Scientist: How does a small helical binder hold a surface where greasy side chains lie among arginines? It has to cover the first without leaving the charge of the second stranded. The target is a JAB domain-containing protein from Prochlorococcus: MPGLLEFDRNCLMVLRRSLLAVAPFEGCALLLGDQDDSNSDKGCSIWNVRLIWPCCNVWEPGMSSLPEGSLDPNLGAELLPSRKCRFALDPREQLQAQRFAREHNWQVLGSAHSHPGGEAVPSVMDHRWAILPSLLVIVAGSGNVRAWWMTGVQPGQQHEVAHLGQW

The starting minibinder has 85 residues: MFDKRKALKEAVEVLKNYENLTPDEAYDLYRDTMVEVLSEKSPKIAEEMEEEFEELKESGKGLSAEEVAKEGIQYLENIPPDVLN

The two are predicted to dock like this:
Amino acid sequence: MPGLLEFDRNCLMVLRRSLLAVAPFEGCALLLGDQDDSNSDKGCSIWNVRLIWPCCNVWEPGMSSLPEGSLDPNLGAELLPSRKCRFALDPREQLQAQRFAREHNWQVLGSAHSHPGGEAVPSVMDHRWAILPSLLVIVAGSGNVRAWWMTGVQPGQQHEVAHLGQW
Amino acid sequence: MFDKRKALKEAVEVLKNYENLTPDEAYDLYRDTMVEVLSEKSPKIAEEMEEEFEELKESGKGLSAEEVAKEGIQYLENIPPDVLN
Repeated sequence: MPGLLEFDRNCLMVLRRSLLAVAPFEGCALLLGDQDDSNSDKGCSIWNVRLIWPCCNVWEPGMSSLPEGSLDPNLGAELLPSRKCRFALDPREQLQAQRFAREHNWQVLGSAHSHPGGEAVPSVMDHRWAILPSLLVIVAGSGNVRAWWMTGVQPGQQHEVAHLGQW
Repeated sequence: MFDKRKALKEAVEVLKNYENLTPDEAYDLYRDTMVEVLSEKSPKIAEEMEEEFEELKESGKGLSAEEVAKEGIQYLENIPPDVLN
């Protein structure tokens, strides 16, 4: 879990621009970079975002996110499932990003996506993706960026991660 | 009956115990997990990913089981549940 997330020069601009360019659809990306453990013995870990890896949103209606046996009739409060409120990363692009990160002595730190019509806060659907602890960055339609450490599948099972942008 | 979410969690737990794995076993575990997860609804993508996994494995020759397992965990953590349905 990072104590601080730092964005390299232009990464915040690239993140905002690339994720919001496909509005009203959700944009998505992977965050590539490194983890600075120089203060990890005192619980201060800095994760440095070195590159934004934009991905195609490949979500399709057949990818329903509702578990079998879940009868939540108002999940997400959506009238029609669409890429406006859902996204899926292409697993092939993920493998390509991992090879690229390895070549630069980086890692895939986590993922990002946009909420073009909403706030930069994890949704119920975002939590259903939080099967494992992970870094999630959300860009609101306003351009506001917030970073989250997701800790579980229930709403509220997250911790906001402080972030700093470099120009 | 195959529970994709449970399979992902179990694979991550095995990878966390990388002391019991070779680098090749760690690669095979998360490759096989993802192929199985995708096979029902995206079998064409699952087939295409075999070449991507082989390229990943080749570029990672010399990595320890720990390094491979940590990458595998990161990969599995970033797959959205919607792909898993």

Colleague: The site includes a target helix bearing Pro91, Leu95, Arg92, Arg99 and Arg102, and a nearby stretch with Trp129, Ile131 and Leu132. Both the structures and the changes in binding are computed, not measured.

Scientist: The first step is F53D+P80I+P81M. What do those residues touch, and what happens?

Colleague: Binder Phe53 rests on target Leu95. In the binder's fourth helix, Pro80 meets target Ala88, Leu89 and Trp129, and Pro81 meets target Arg128 and Trp129. The variant ranks far worse and is dropped. It cannot be placed reliably. Putting a carboxylate against leucine is plausibly costly, but the proline edits may share the blame.

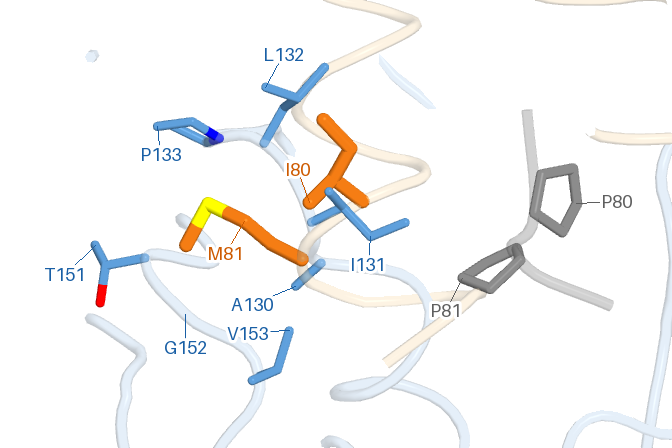
P81M and P80I laid onto the earlier pose near target Ile131, Leu132 and Pro133, with old side chains gray, new ones orange and target residues blue. Dashes in these pictures mark polar contacts in a single prediction; only those that persist from model to model count as bonds in the text.

Scientist: What about M49F+P81K?

Colleague: Met49, in the binder's third helix, lies against target Pro91 and Leu95, and Pro81 against target Arg128 and Trp129. Predicted binding is far stronger, so this becomes the incumbent. Phe49 keeps the same partners, while Lys81 touches target Trp129 and forms a salt bridge with target Asp126. Binder Asp82 loses its hydrogen bond to target Trp59. Fuller nonpolar packing, the new charge pair or both could be responsible.

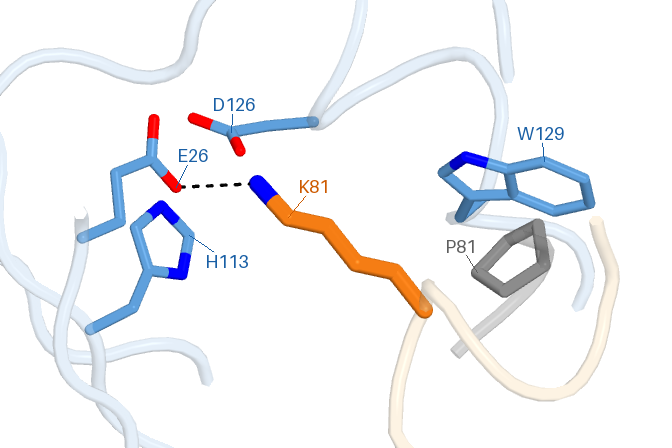
P81K near target Asp126 and Trp129, with the old binder laid onto the new pose.

Scientist: And L56F alone?

Colleague: Leu56, further along the third helix, contacts target Arg99 and Arg102, with a backbone hydrogen bond to the latter. The edit ranks better and is kept. Phe56 spans target Leu95, Gln98, Arg99 and Arg102, probably because a broad ring covers both the leucine and the carbon stems of its polar neighbors. Binder Phe49 also reaches target Arg92, and binder Asn85 hydrogen-bonds to target Trp129, although binder Glu55 loses its salt bridge to target Arg99.

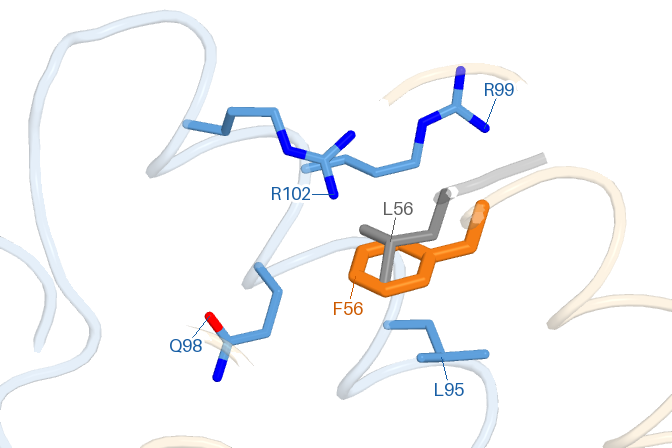
L56F with target Leu95, Gln98, Arg99 and Arg102.

Scientist: How does E48Y+Y75H fare?

Colleague: Binder Glu48 forms a salt bridge with target Arg92. Tyr75, in the fourth helix, lies across target Gln94, Leu95 and Gln98 and hydrogen-bonds to the backbone of target Pro91. The calculation strongly disfavors the pair. The binder shifts, leaving Tyr48 on target Ile46 and His75 on target Trp167. Losing the charge pair, the larger ring or both may unseat it.

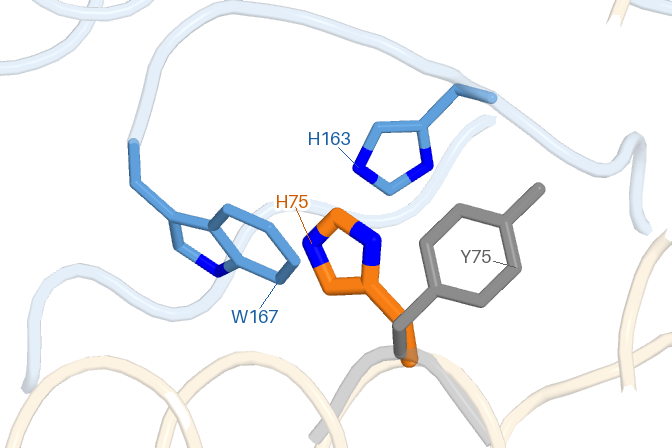
Y75H near target His163 and Trp167, with the old binder laid onto the new pose.

Scientist: Take R5D+F49V+F53R.

Colleague: Arg5, in the binder's first helix, touches target Trp129 and Ile131 and hydrogen-bonds to the backbone of target Arg128, close to that residue's like charge. Binder Phe49 and Phe53 share target Leu95. This ranks far worse, and no dependable pose emerges. Any relief of repulsion at position 5 is apparently not enough. Shrinking one ring and swapping the other for a charge could spoil the cover over Leu95, though no edit is isolated.

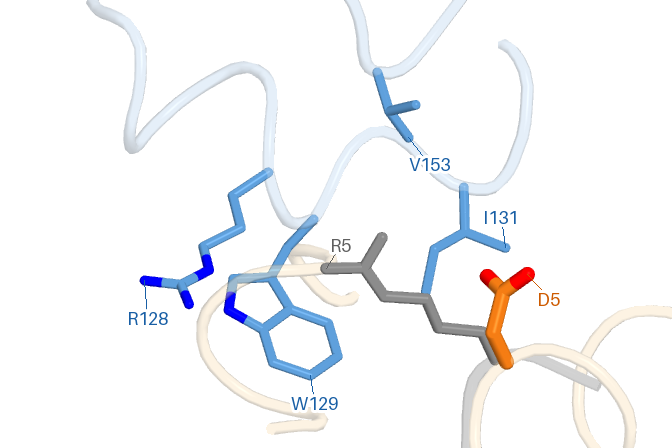
R5D laid onto the earlier pose near target Arg128, Trp129 and Ile131.

Scientist: What comes of E77F+P80A?

Colleague: Binder Glu77 leans on target Leu132, and Pro80 now on target Leu89. Predicted binding is much weaker, so the incumbent stands. The placement is too uncertain for contacts to explain why.

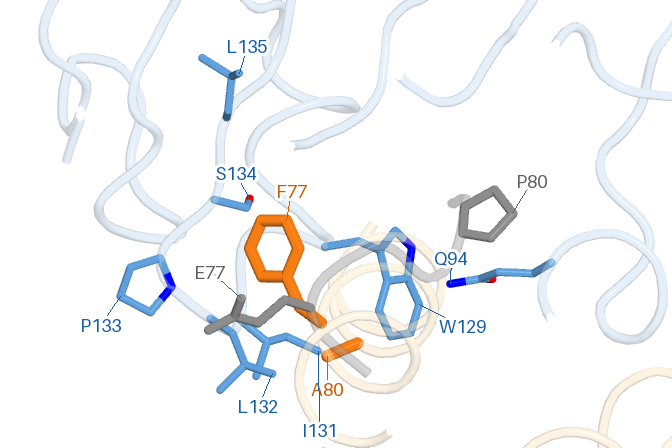
E77F and P80A laid onto the earlier pose near target Trp129, Ile131 and Leu132.

Scientist: And G60Q+Y75D?

Colleague: Gly60, in the binder's third helix, only grazes target Arg102, whereas Tyr75 has its broad contact with the target helix. The result ranks far worse, without a trustworthy pose. A short, charged aspartate seems ill suited to the tyrosine's packed position, but Gln60 could contribute.

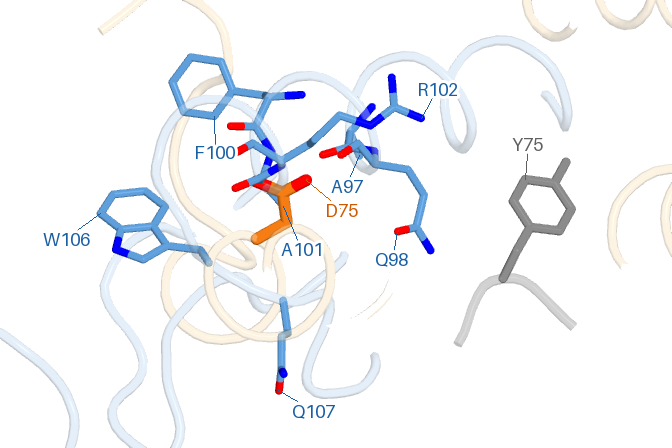
Y75D laid onto the earlier pose near target Gln98, Arg102 and Gln107.

Scientist: What does V12I do?

Colleague: Val12, in the binder's first helix, touches target Leu132. The edit ranks worse and is set aside. Ile12 touches the same leucine, so the contacts offer no explanation. Perhaps the extra carbon fits less comfortably.

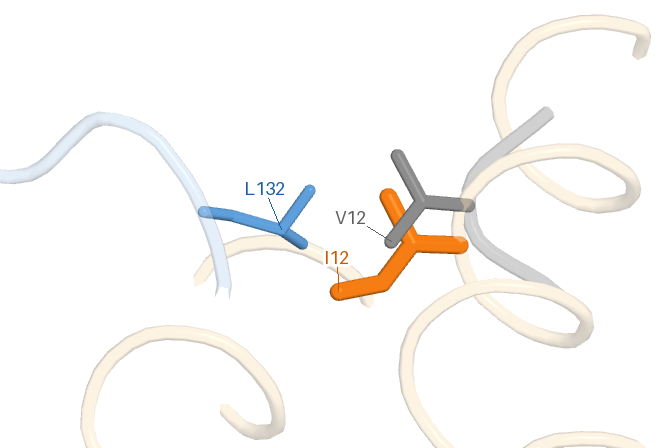
V12I beside target Leu132.

Scientist: How about L63I+Y75R+L84I?

Colleague: Leu63, in a binder loop, contacts target Arg102. In the fourth helix, Tyr75 still covers target Gln94, Leu95 and Gln98, and Leu84 contacts target Trp129. The combination is heavily disfavored by the calculation, which finds no convincing way to seat it. Another arginine facing an arginine-rich helix may be repelled, although the isoleucines could also disturb packing.

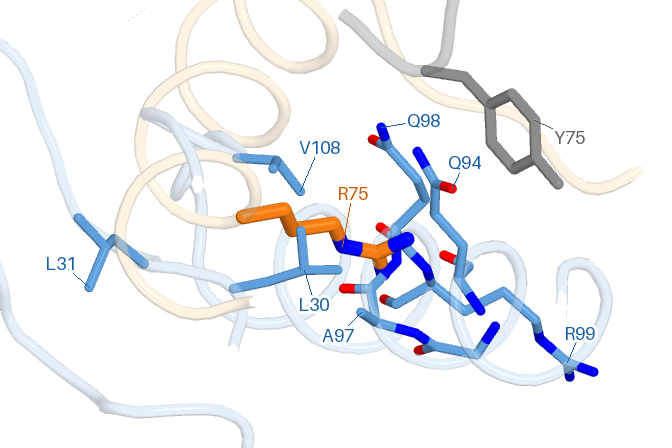
Y75R laid onto the earlier pose near target Gln94, Gln98 and Arg99.

Scientist: What happens with P43E+K44E+D82F?

Colleague: Pro43 and Lys44, in the binder's third helix, make no consistent contact with the target, and Asp82 just brushes target Ala88. Predicted binding is stronger, and all three edits enter the incumbent. Phe82 settles against target Phe87, Ala88 and Leu89. Binder Ile79 reaches target Pro91, and binder Glu71 and Tyr75 gain backbone hydrogen bonds with target Gln98. A ring plausibly suits that nonpolar loop better than a carboxylate. The new glutamates have no regular partners, but their charge might help near this basic site, so the credit cannot be assigned.

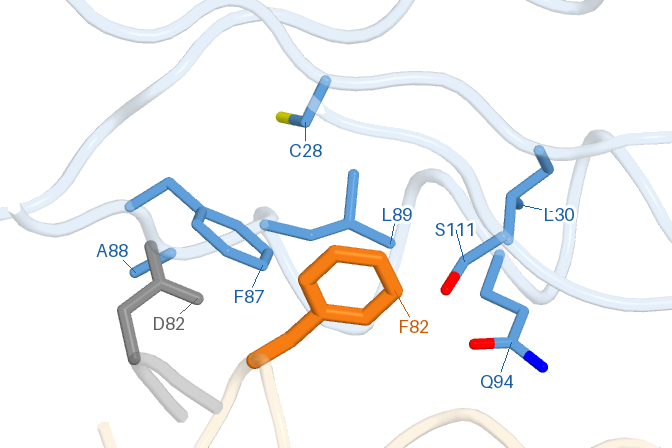
D82F near target Phe87, Ala88 and Leu89, with the old binder laid onto the new pose.

Scientist: Consider K4P+Y75V+P80A.

Colleague: Lys4, in the binder's first helix, has no lasting target contact. Tyr75 sits on the target helix, and Pro80 now rests on target Ile131. The ranking is about the same, and the incumbent stays. Pro4 finds no partner, and Ala80 keeps Ile131. Val75 retains target Gln94 and Gln98 but gives up Leu95 and the tyrosine's hydrogen bonds. Among other shifts, binder Tyr27 gains a hydrogen bond to target Arg102, which may compensate. In this combination, a smaller nonpolar residue seems able to stand in for tyrosine.

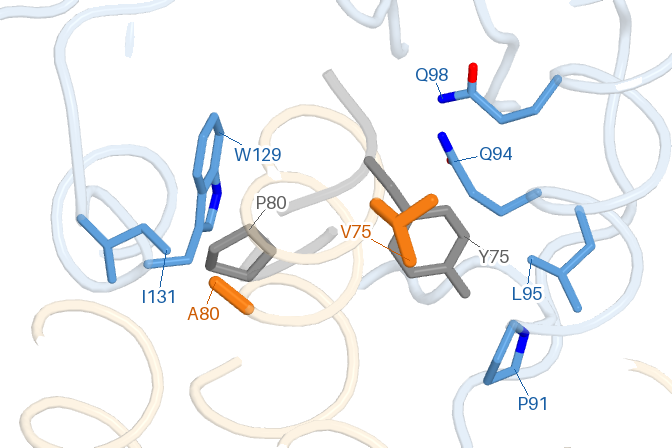
Y75V and P80A with target Gln94, Leu95, Gln98 and Ile131.

Scientist: And E52H+N78Y?

Colleague: Binder Glu52 lies against target Arg92 and Leu95 and hydrogen-bonds to Gln96. Binder Asn78 touches Val108 and Gly110 on a target strand. This step ranks worse. His52 keeps only Arg92, while Tyr78 spreads over target Val108 through Ser111 and Ser134, hydrogen-bonding to the backbones of target Leu109 and Leu135. Binder Phe82 loses target Leu89. Removing an acid beside arginine may outweigh the tyrosine's gains, or its bulk may itself be a burden.

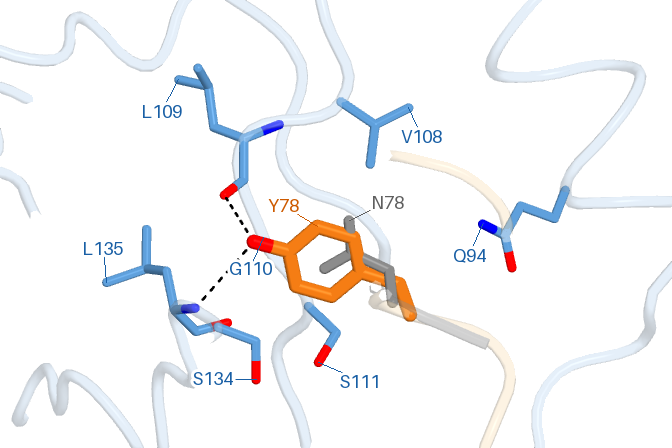
N78Y with target Val108, Leu109, Gly110, Ser134 and Leu135.

Scientist: What does P80A do by itself?

Colleague: Binder Pro80 contacts target Ile131. Predicted binding is weaker with alanine. That contact survives, but binder Arg5 loses Ile131, and binder Gln74 loses its hydrogen bond to the backbone of target Val108. Proline may help set the local shape, though its replacement can evidently be offset, as in the variant with Val75.

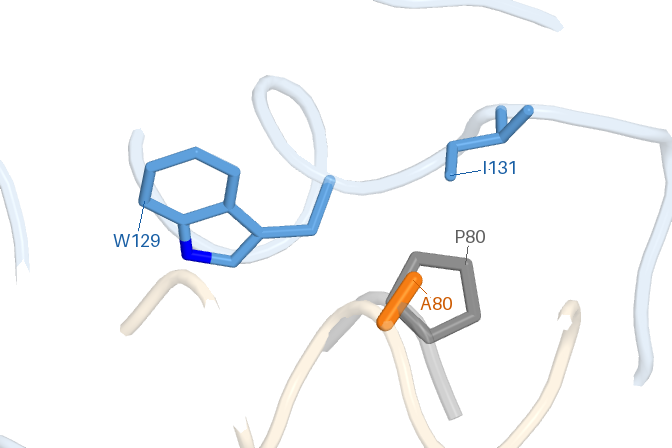
P80A beside target Trp129 and Ile131.

Scientist: And in M1G+E77K+P80A?

Colleague: Met1, at the binder's tip, has no regular target partner, Glu77 touches target Leu132, and Pro80 touches target Ile131. The calculation has no real preference, so nothing is adopted. Gly1 stays unengaged and Ala80 keeps its contact. Lys77 retains Leu132 and adds target Pro133, hydrogen-bonding to its backbone. That might offset the alanine's cost.

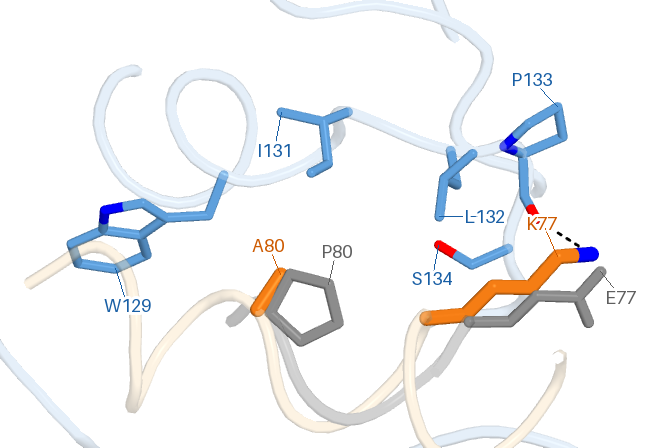
E77K and P80A with target Ile131, Leu132 and Pro133.

Scientist: What about K41V+E77K?

Colleague: Lys41, in the binder's second helix, touches target Met63, and Glu77 again starts on target Leu132. Predicted binding is essentially unchanged, and the incumbent remains. Val41 lets go of Met63, while Lys77 contacts target Leu132 and Ser134 and bonds to the Pro133 backbone. Binder Gln74 loses target Gln107 and Val108, so gains and losses may cancel.

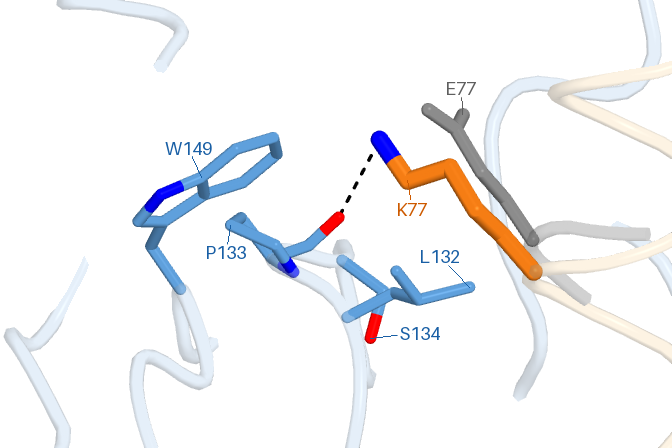
E77K with target Leu132, Pro133 and Ser134.

Scientist: Which design is best overall?

Colleague: The one carrying P43E+K44E+M49F+L56F+P81K+D82F, which ranks far better than the start and has a confidently predicted interface: MFDKRKALKEAVEVLKNYENLTPDEAYDLYRDTMVEVLSEKSEEIAEEFEEEFEEFKESGKGLSAEEVAKEGIQYLENIPKFVLN

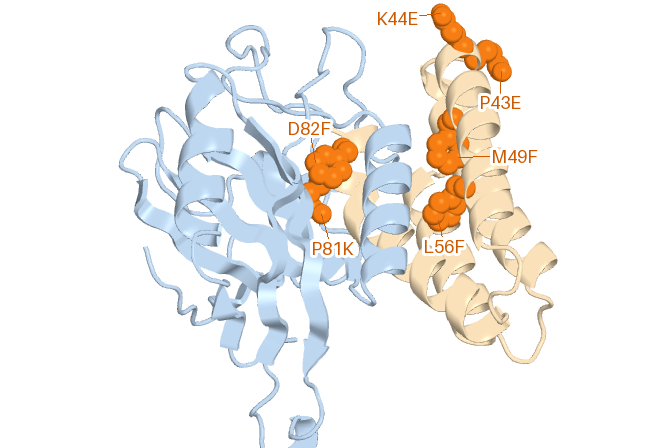
The whole final complex, with the target pale blue, the binder pale orange and side chains that differ from the start as orange spheres.

Scientist: So what does this target want from a binder?

Colleague: The predictions favor aromatic cover with polar edges. Binder Phe49, Phe53, Phe56 and Tyr75 surround target Leu95, while binder Glu48 and Glu71 pair with target Arg92 and Arg102. Binder Phe82 covers the target loop from Phe87 to Leu89. Binder Lys81 ends up against target Phe87 and Trp129, hydrogen-bonded to Ser111 rather than paired with Asp126. Of the retained edits, only L56F is shown to help on its own.

Beside target Ile131 and Leu132, the calculation prefers proline to alanine at binder position 80, and valine to isoleucine at 12. Position 75 tolerates valine in one combination, and 77 tolerates lysine. The predictions argue against a charge at 53, and against histidine, aspartate or arginine at 75, though each comes with other edits. They also disfavor E77F+P80A and E52H+N78Y, the latter despite its tyrosine's wider reach.